# A nanobody against a Burkholderiaceae transcriptional regulator

The surface this nanobody covers is a helical face, with its neighbouring loops, on a transcriptional regulator from Burkholderiaceae (possibly a single domain of it). All structures and outcomes here are computed, not measured in an assay.

Target sequence: MEFEYRGFNIECAASLGGAGFAGSASVRRVSNERDEPFESGTLKLFPTSLQAINYARVWAEIWCDTQLDTARPAAMLKRR

Starting nanobody: EVQLVESGGGLVQAGGSLRLSCVASGITVEDEHLAWYRQPPGNERDWVATIAGDKLFYADSVKGRFTVSRDNAKNTLYLQMNSLEPEDTATYYCWDYLTEIWGQGTLVTVSS

Predicted complex (target, then binder):
């Protein structure tokens, strides 16, 4: 899974590991493609790959929000 | 049904310390991304701190003074607040990123 979030490109993956699925996320600024990505590493195990990817996605969005000095709840960001 | 219940708020003197608790049900705190927010009287809710996986993030205004931790045995998120200032007066809320559920809040008043 790869997508853009608030000026960052986020890549999430899940892999089968042990008794479940583990997610990981890779984050880089769209404007600075040469920069090394920030990596979550292997995250916690979940029963399904969808759960593992969703956990990694939210982790990456939190990382992006903290870099923008605006860590708002998702509900507040989606006010439309 | 997911529920977050904060407690531990109260009146404290400037320079003092206080520990807030957020007890979770319907989710496992160890498996969640969680945050503390605060709402000063008459103001909007401001971010305080987040625990995401094993990463901790803090607003600049609380860095070095506040510490977030989990107690997995009690399914509880903590906020240890040290060197409290009158500007820390607010209702403190816990928030779960995955379920998007707020707690009901606990009031902290810091007097000079």

Numbering runs sequentially along each chain, not by an antibody scheme. Target residues are marked as such; all others are the binder's. Each variant is compared with its parent, the best design so far.

## CDR1 and its neighbours

Is the binder predicted to bind better with Glu32Gln + Gly53Asp?

Result: Yes, better. In CDR2, Gly53 only grazes target Tyr55 and Trp59, whereas Asp53 packs against target Leu43 and Tyr55 and hydrogen-bonds to that tyrosine. CDR1 position 32 stays peripheral, while Asp31 gains contact with target Phe46. The new side chain at 53 is a plausible cause, but neither mutation is tested alone. Both are carried forward.

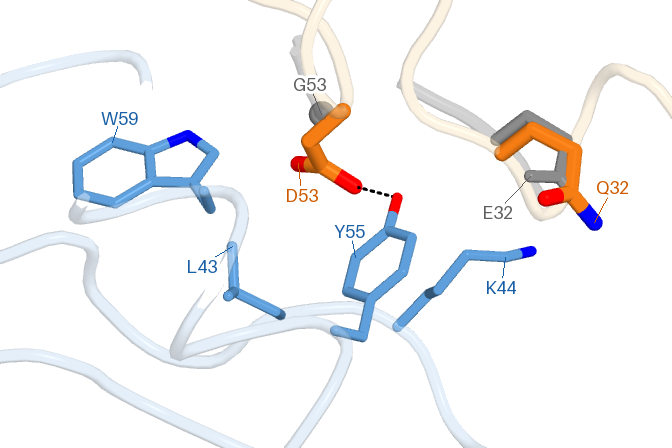
Glu32Gln + Gly53Asp near target Leu43, Lys44, Tyr55 and Trp59, with old side chains gray, new ones orange and target residues blue. The close-ups each come from a single predicted structure, whose polar contacts are dashed; the text goes by what most predictions agree on, which may be fewer bonds.

Say whether His33Phe + Leu98Phe raises predicted binding.

Result: It doesn't; it lowers it. His33 in CDR1 lies against target Tyr55, Val58, Trp59 and Ile62 and hydrogen-bonds to the backbone of that tyrosine. Phenylalanine keeps the packing but cannot make the bond. Phe98 in CDR3 touches the same residues as leucine, and Asp31 and Ala52 lose contacts. The missing bond is a suspect, though the pair leaves this open.

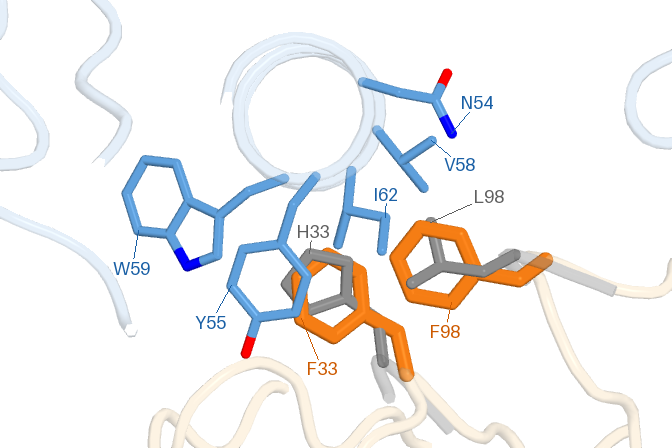
His33Phe + Leu98Phe beside target Tyr55, Val58, Trp59 and Ile62.

Is Asp31Phe tolerated without loss of predicted affinity?

Result: Yes, and it even improves. Asp31 forms a salt bridge with target Lys44 and touches target Phe46. Phe31 packs against both, and an aromatic ring probably suits the lysine's hydrocarbon stem and the neighbouring ring. Asp53 and Asp54 now pair with the lysine's charge, although framework Arg70 also comes near it. This variant becomes the parent.

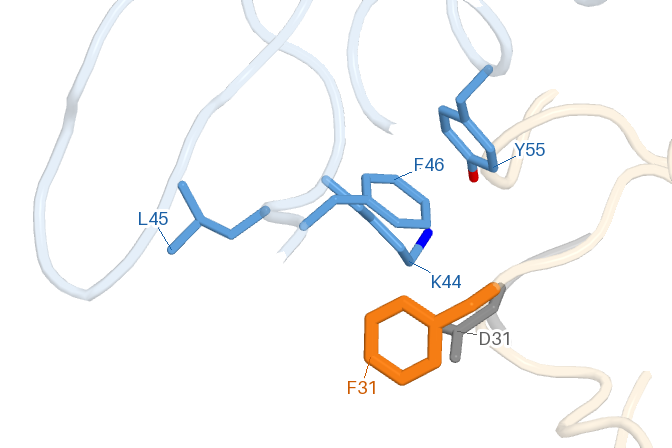
Asp31Phe beside target Lys44 and Phe46.

Does the modelled binding improve with His33Val + Ala52Met?

Result: No, it is far worse. Val33 lacks the backbone hydrogen bond and no longer reaches target Trp59 or Ile62. Met52 in CDR2 adds target Trp59 to the Ile62 contact that alanine makes, but the binder shifts and Phe31 loses both partners. Either a gap at 33 or crowding at 52 could be responsible.

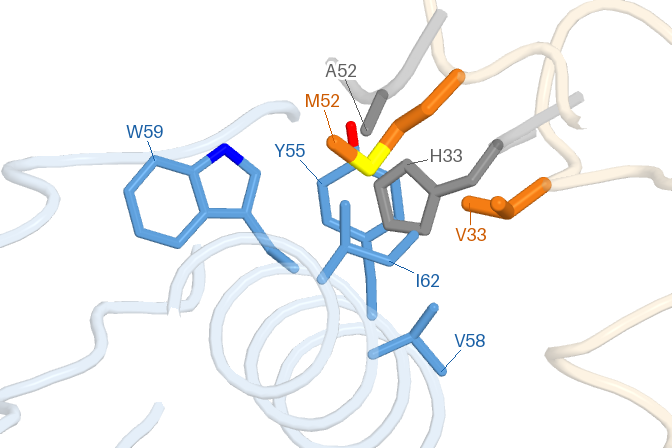
His33Val + Ala52Met against target Tyr55, Val58, Trp59 and Ile62.

Does Glu30Asp raise the computed binding?

Result: It doesn't; it lowers it sharply. Glu30 in CDR1 only brushes target Lys44 and Tyr55, while the shorter Asp30 forms a salt bridge with the lysine. The binder moves, gaining framework contacts with target Arg72 and Leu77 but losing Phe31's packing and His33's hydrogen bond. The bridge appears to come at the expense of more valuable contacts.

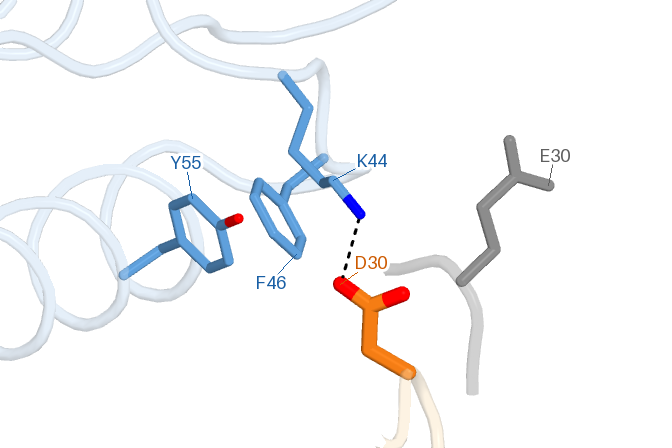
Glu30Asp near target Lys44, Phe46 and Tyr55.

## Along the target helix and the adjoining loop

Can the binder take Phe57Asn with no predicted loss of affinity?

Result: No, affinity is expected to fall. Phe57 in CDR2 covers target Ile62, Trp63 and Thr66, and asparagine retains only the threonine. A small polar side chain probably leaves this largely hydrophobic patch underfilled, and a new hydrogen bond from Glu30's backbone to target Lys44 does not compensate.

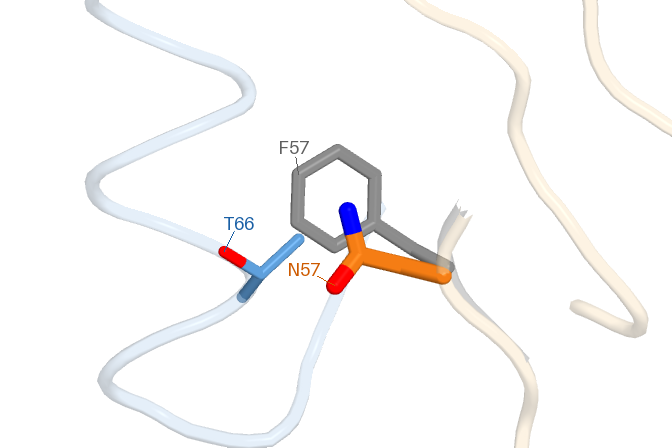
Phe57Asn beside target Thr66, with the old binder laid onto the new pose.

Is the binder expected to bind better with Phe31Tyr?

Result: No, about the same. Tyrosine packs against target Lys44 and Phe46 just as phenylalanine does. The ring seems to be what matters, and the hydroxyl finds no partner. Phe31 stays.

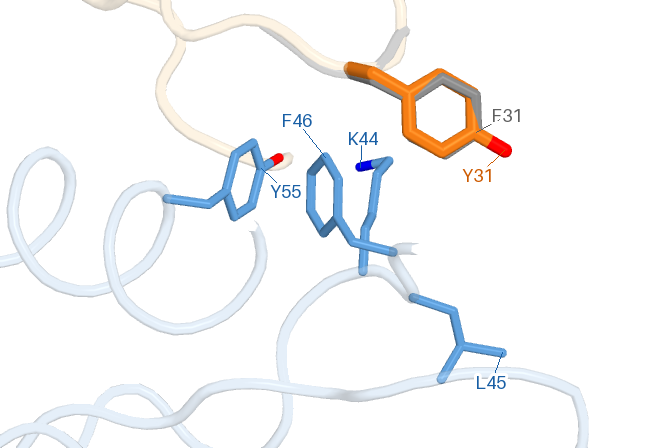
Phe31Tyr beside target Lys44 and Phe46.

Say whether His33Phe alone raises predicted binding.

Result: It doesn't; it lowers it greatly. The ring again meets target Tyr55, Val58, Trp59 and Ile62 without the backbone hydrogen bond, and Leu98 slips off target Tyr55. With the mutation isolated, the likely lesson is that this site needs histidine's polar nitrogen as well as a flat ring.

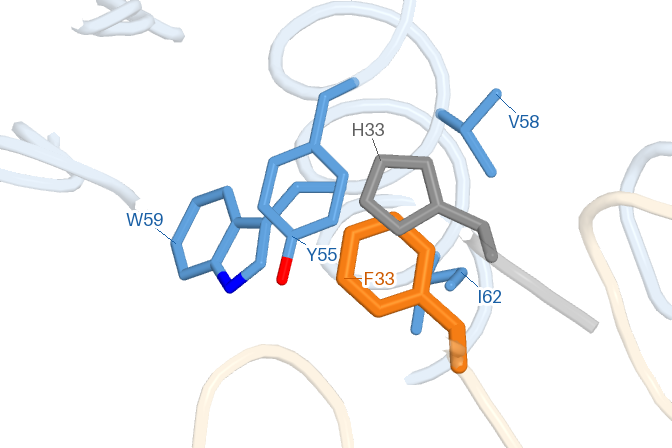
His33Phe against target Tyr55, Val58, Trp59 and Ile62.

Is Lys55Phe tolerated without loss of modelled affinity?

Result: Yes, and the prediction even improves. Lys55 in CDR2 has no stable contact with the target. Phe55 settles against target Phe38, Ser40 and Trp59, and Glu30 now rests on target Lys44. The gain probably comes from covering an aromatic patch that the charged, flexible lysine leaves unused. This variant is the new parent.

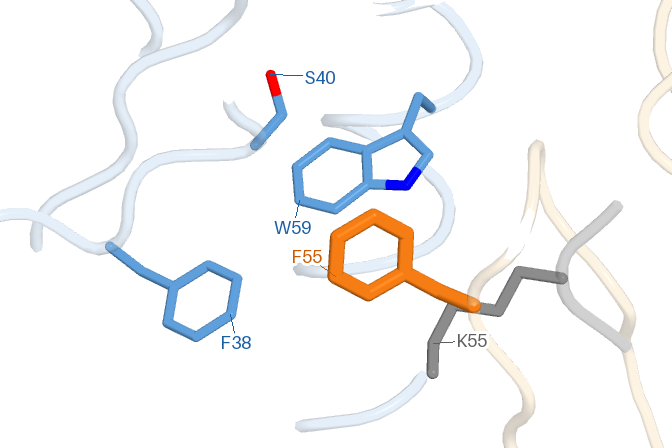
Lys55Phe beside target Phe38, Ser40 and Trp59.

Is binding predicted to be better with His33Val + Thr50Ala?

Result: No, far worse. Valine again gives up the hydrogen bond and the contacts with target Trp59 and Ile62. Thr50 in CDR2 only skims target Ile62, and alanine makes no lasting contact. The loss at 33 looks the likelier cause, given the other variants there, but is not isolated.

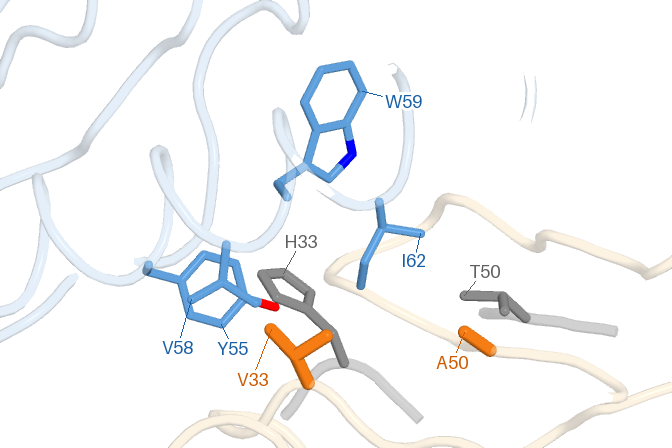
His33Val + Thr50Ala near target Tyr55, Val58, Trp59 and Ile62.

## Around the target's charged residues

Does Asp54Lys + Glu100Arg raise the expected binding?

Result: It doesn't; binding is flat in the model. CDR2 position 54 loses its salt bridge to target Lys44, as does Asp53, while Glu30 gains one. In CDR3, Glu100 hardly meets target Arg79 and Arg80, and Arg100 brings a like charge near the former. These charges seem to matter little, although opposing effects could cancel. The parent stays.

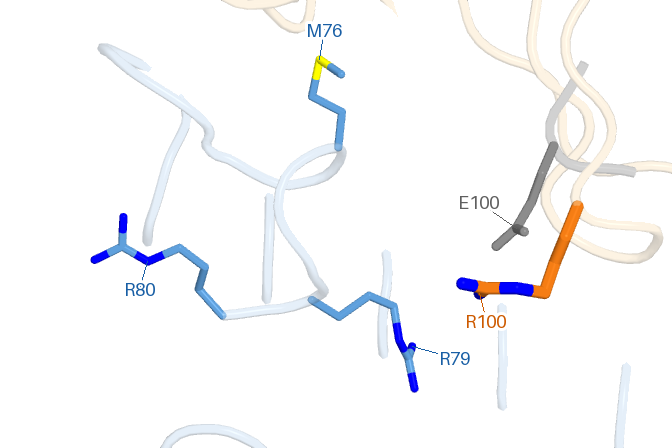
Glu100Arg near target Met76, Arg79 and Arg80.

Is Glu30Asp tolerated in the present parent without loss of predicted affinity?

Result: No, the predicted loss is large. Glu30 packs against target Lys44, whereas Asp30 forms a salt bridge with it and touches target Phe46. Phe31 again loses both residues, and Asp53 loses its bridge. Seen in both parents, the displacement of Phe31 suggests that the shorter acid rearranges CDR1 unfavorably.

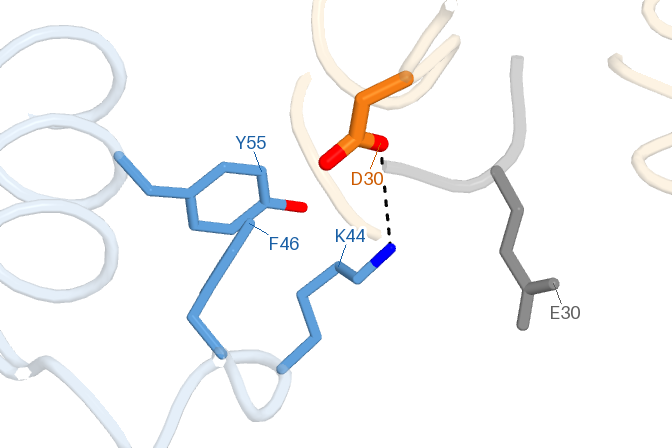
Glu30Asp near target Lys44, Phe46 and Tyr55, with the old binder laid onto the new pose.

Is the binder computed to bind better with Asp53Glu?

Result: No, worse. Glutamate keeps the contact with target Leu43 and the hydrogen bond to target Tyr55, but no longer packs on that ring. Positions 53 and 54 both lose their bridges to target Lys44, and Ala52 leaves target Ile62. The charge is unchanged, so the extra length probably spoils the fit.

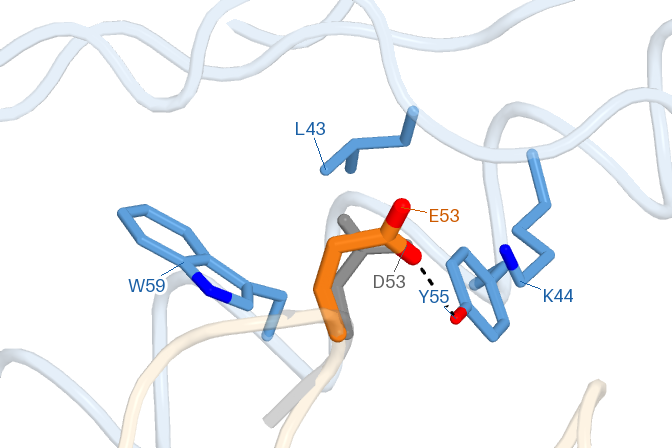
Asp53Glu among target Leu43, Lys44, Tyr55 and Trp59.

## CDR3 and CDR2

Say whether Tyr97Thr raises modelled binding.

Result: It doesn't; it lowers it markedly. Tyr97 in CDR3 spans target Val58 and Ile62, a helical turn apart, while threonine reaches only the valine. Ala52 and Leu98 also lose contacts on the helix. The large ring likely both covers this hydrophobic ridge and steadies its neighbours.

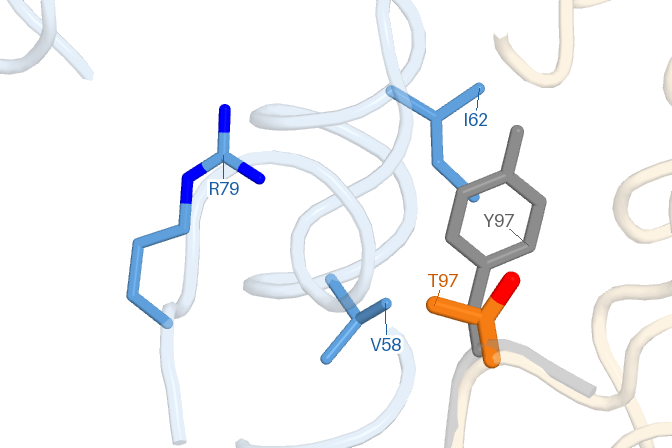
Tyr97Thr near target Val58, Ile62 and Arg79.

Is Phe55Tyr tolerated without loss of predicted affinity?

Result: Yes, with the prediction essentially unchanged. The binder's tyrosine still packs against target Phe38 and Trp59, and trades packing on target Ser40 for a hydrogen bond to its backbone as the pose shifts. Either ring appears to serve, and Phe55 is kept.

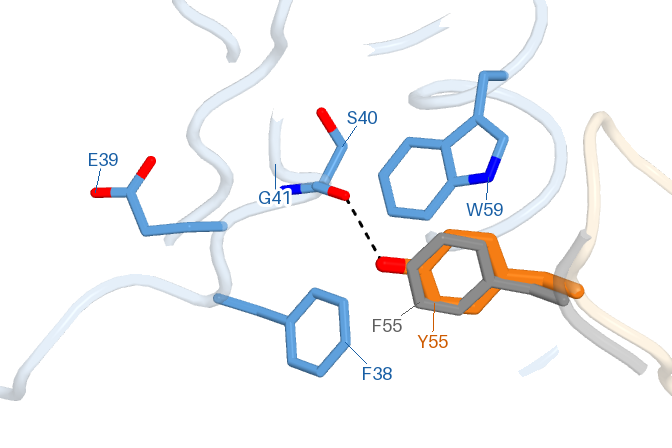
Phe55Tyr beside target Phe38, Ser40 and Trp59.

Does the binder fare better in the prediction with Asp54Leu?

Result: No, about the same. Leucine finds no steady partner, and the salt bridges from positions 53 and 54 to target Lys44 both disappear. They seem to contribute little, perhaps because exposed charges are already well solvated by water. Asp54 stays.

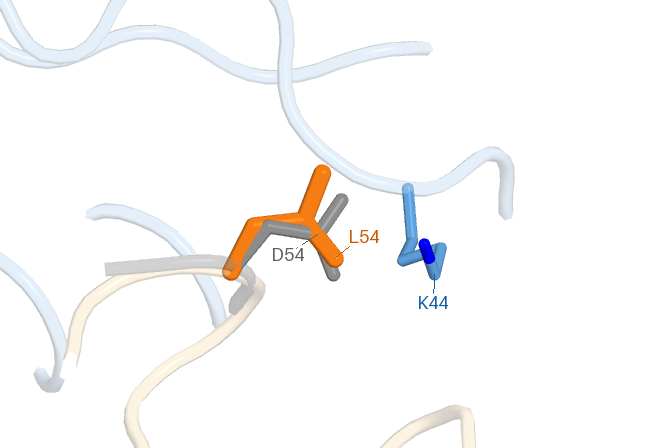
Asp54Leu near target Lys44.

Does His33Trp + Phe57Trp raise predicted binding?

Result: It doesn't; the prediction is far worse. In the parent, His33 and Phe57 together cover the target helix from Tyr55 to Thr66. With two tryptophans, the binder cannot be placed reliably, so new contacts cannot be read. Excess bulk is plausible, but neither mutation can be singled out.

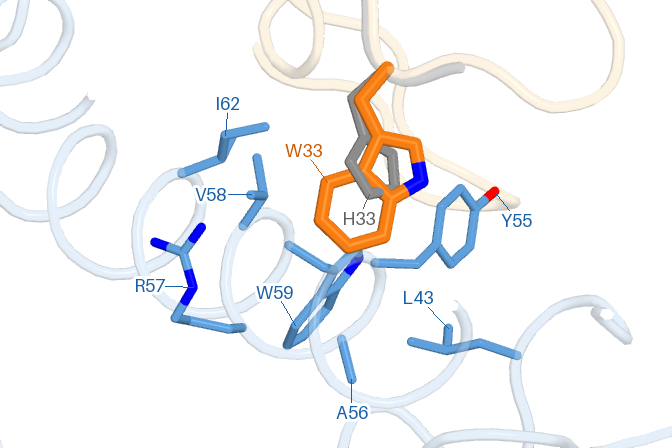
His33Trp near target Tyr55, Val58, Trp59 and Ile62, with the variant laid onto the parent's pose.

## The whole interface

The best design carries Asp31Phe + Glu32Gln + Gly53Asp + Lys55Phe. It is predicted to bind far better than the starting nanobody, with a confidently modelled interface.

Final sequence: EVQLVESGGGLVQAGGSLRLSCVASGITVEFQHLAWYRQPPGNERDWVATIADDFLFYADSVKGRFTVSRDNAKNTLYLQMNSLEPEDTATYYCWDYLTEIWGQGTLVTVSS

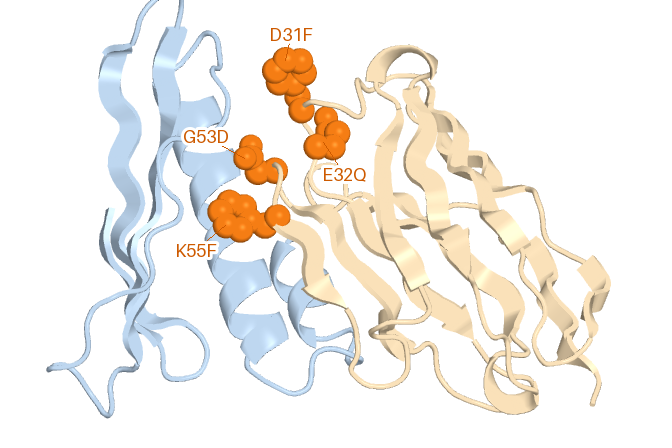
The final complex, with the target pale blue, the binder pale orange and side chains that differ from the start as orange spheres.

On the target helix, the predictions favor histidine at binder position 33, combining packing with a hydrogen bond to the backbone of target Tyr55. They also favor large rings on the hydrophobic face: Tyr97 over target Val58 and Ile62, and Phe57 over target Ile62, Trp63 and Thr66.

Toward the target's loops, they favor phenylalanine or tyrosine at 31, against target Lys44 and Phe46, and at 55, against target Phe38 and Trp59. Position 53 suits the short aspartate beside target Leu43 and Tyr55, while position 54 is permissive.

The predictions argue against replacing His33, shrinking 57 or 97, lengthening Asp53, shortening Glu30, or placing tryptophans at 33 and 57 together. Salt bridges to target Lys44 appear worth little, and are a poor trade when they displace aromatic packing.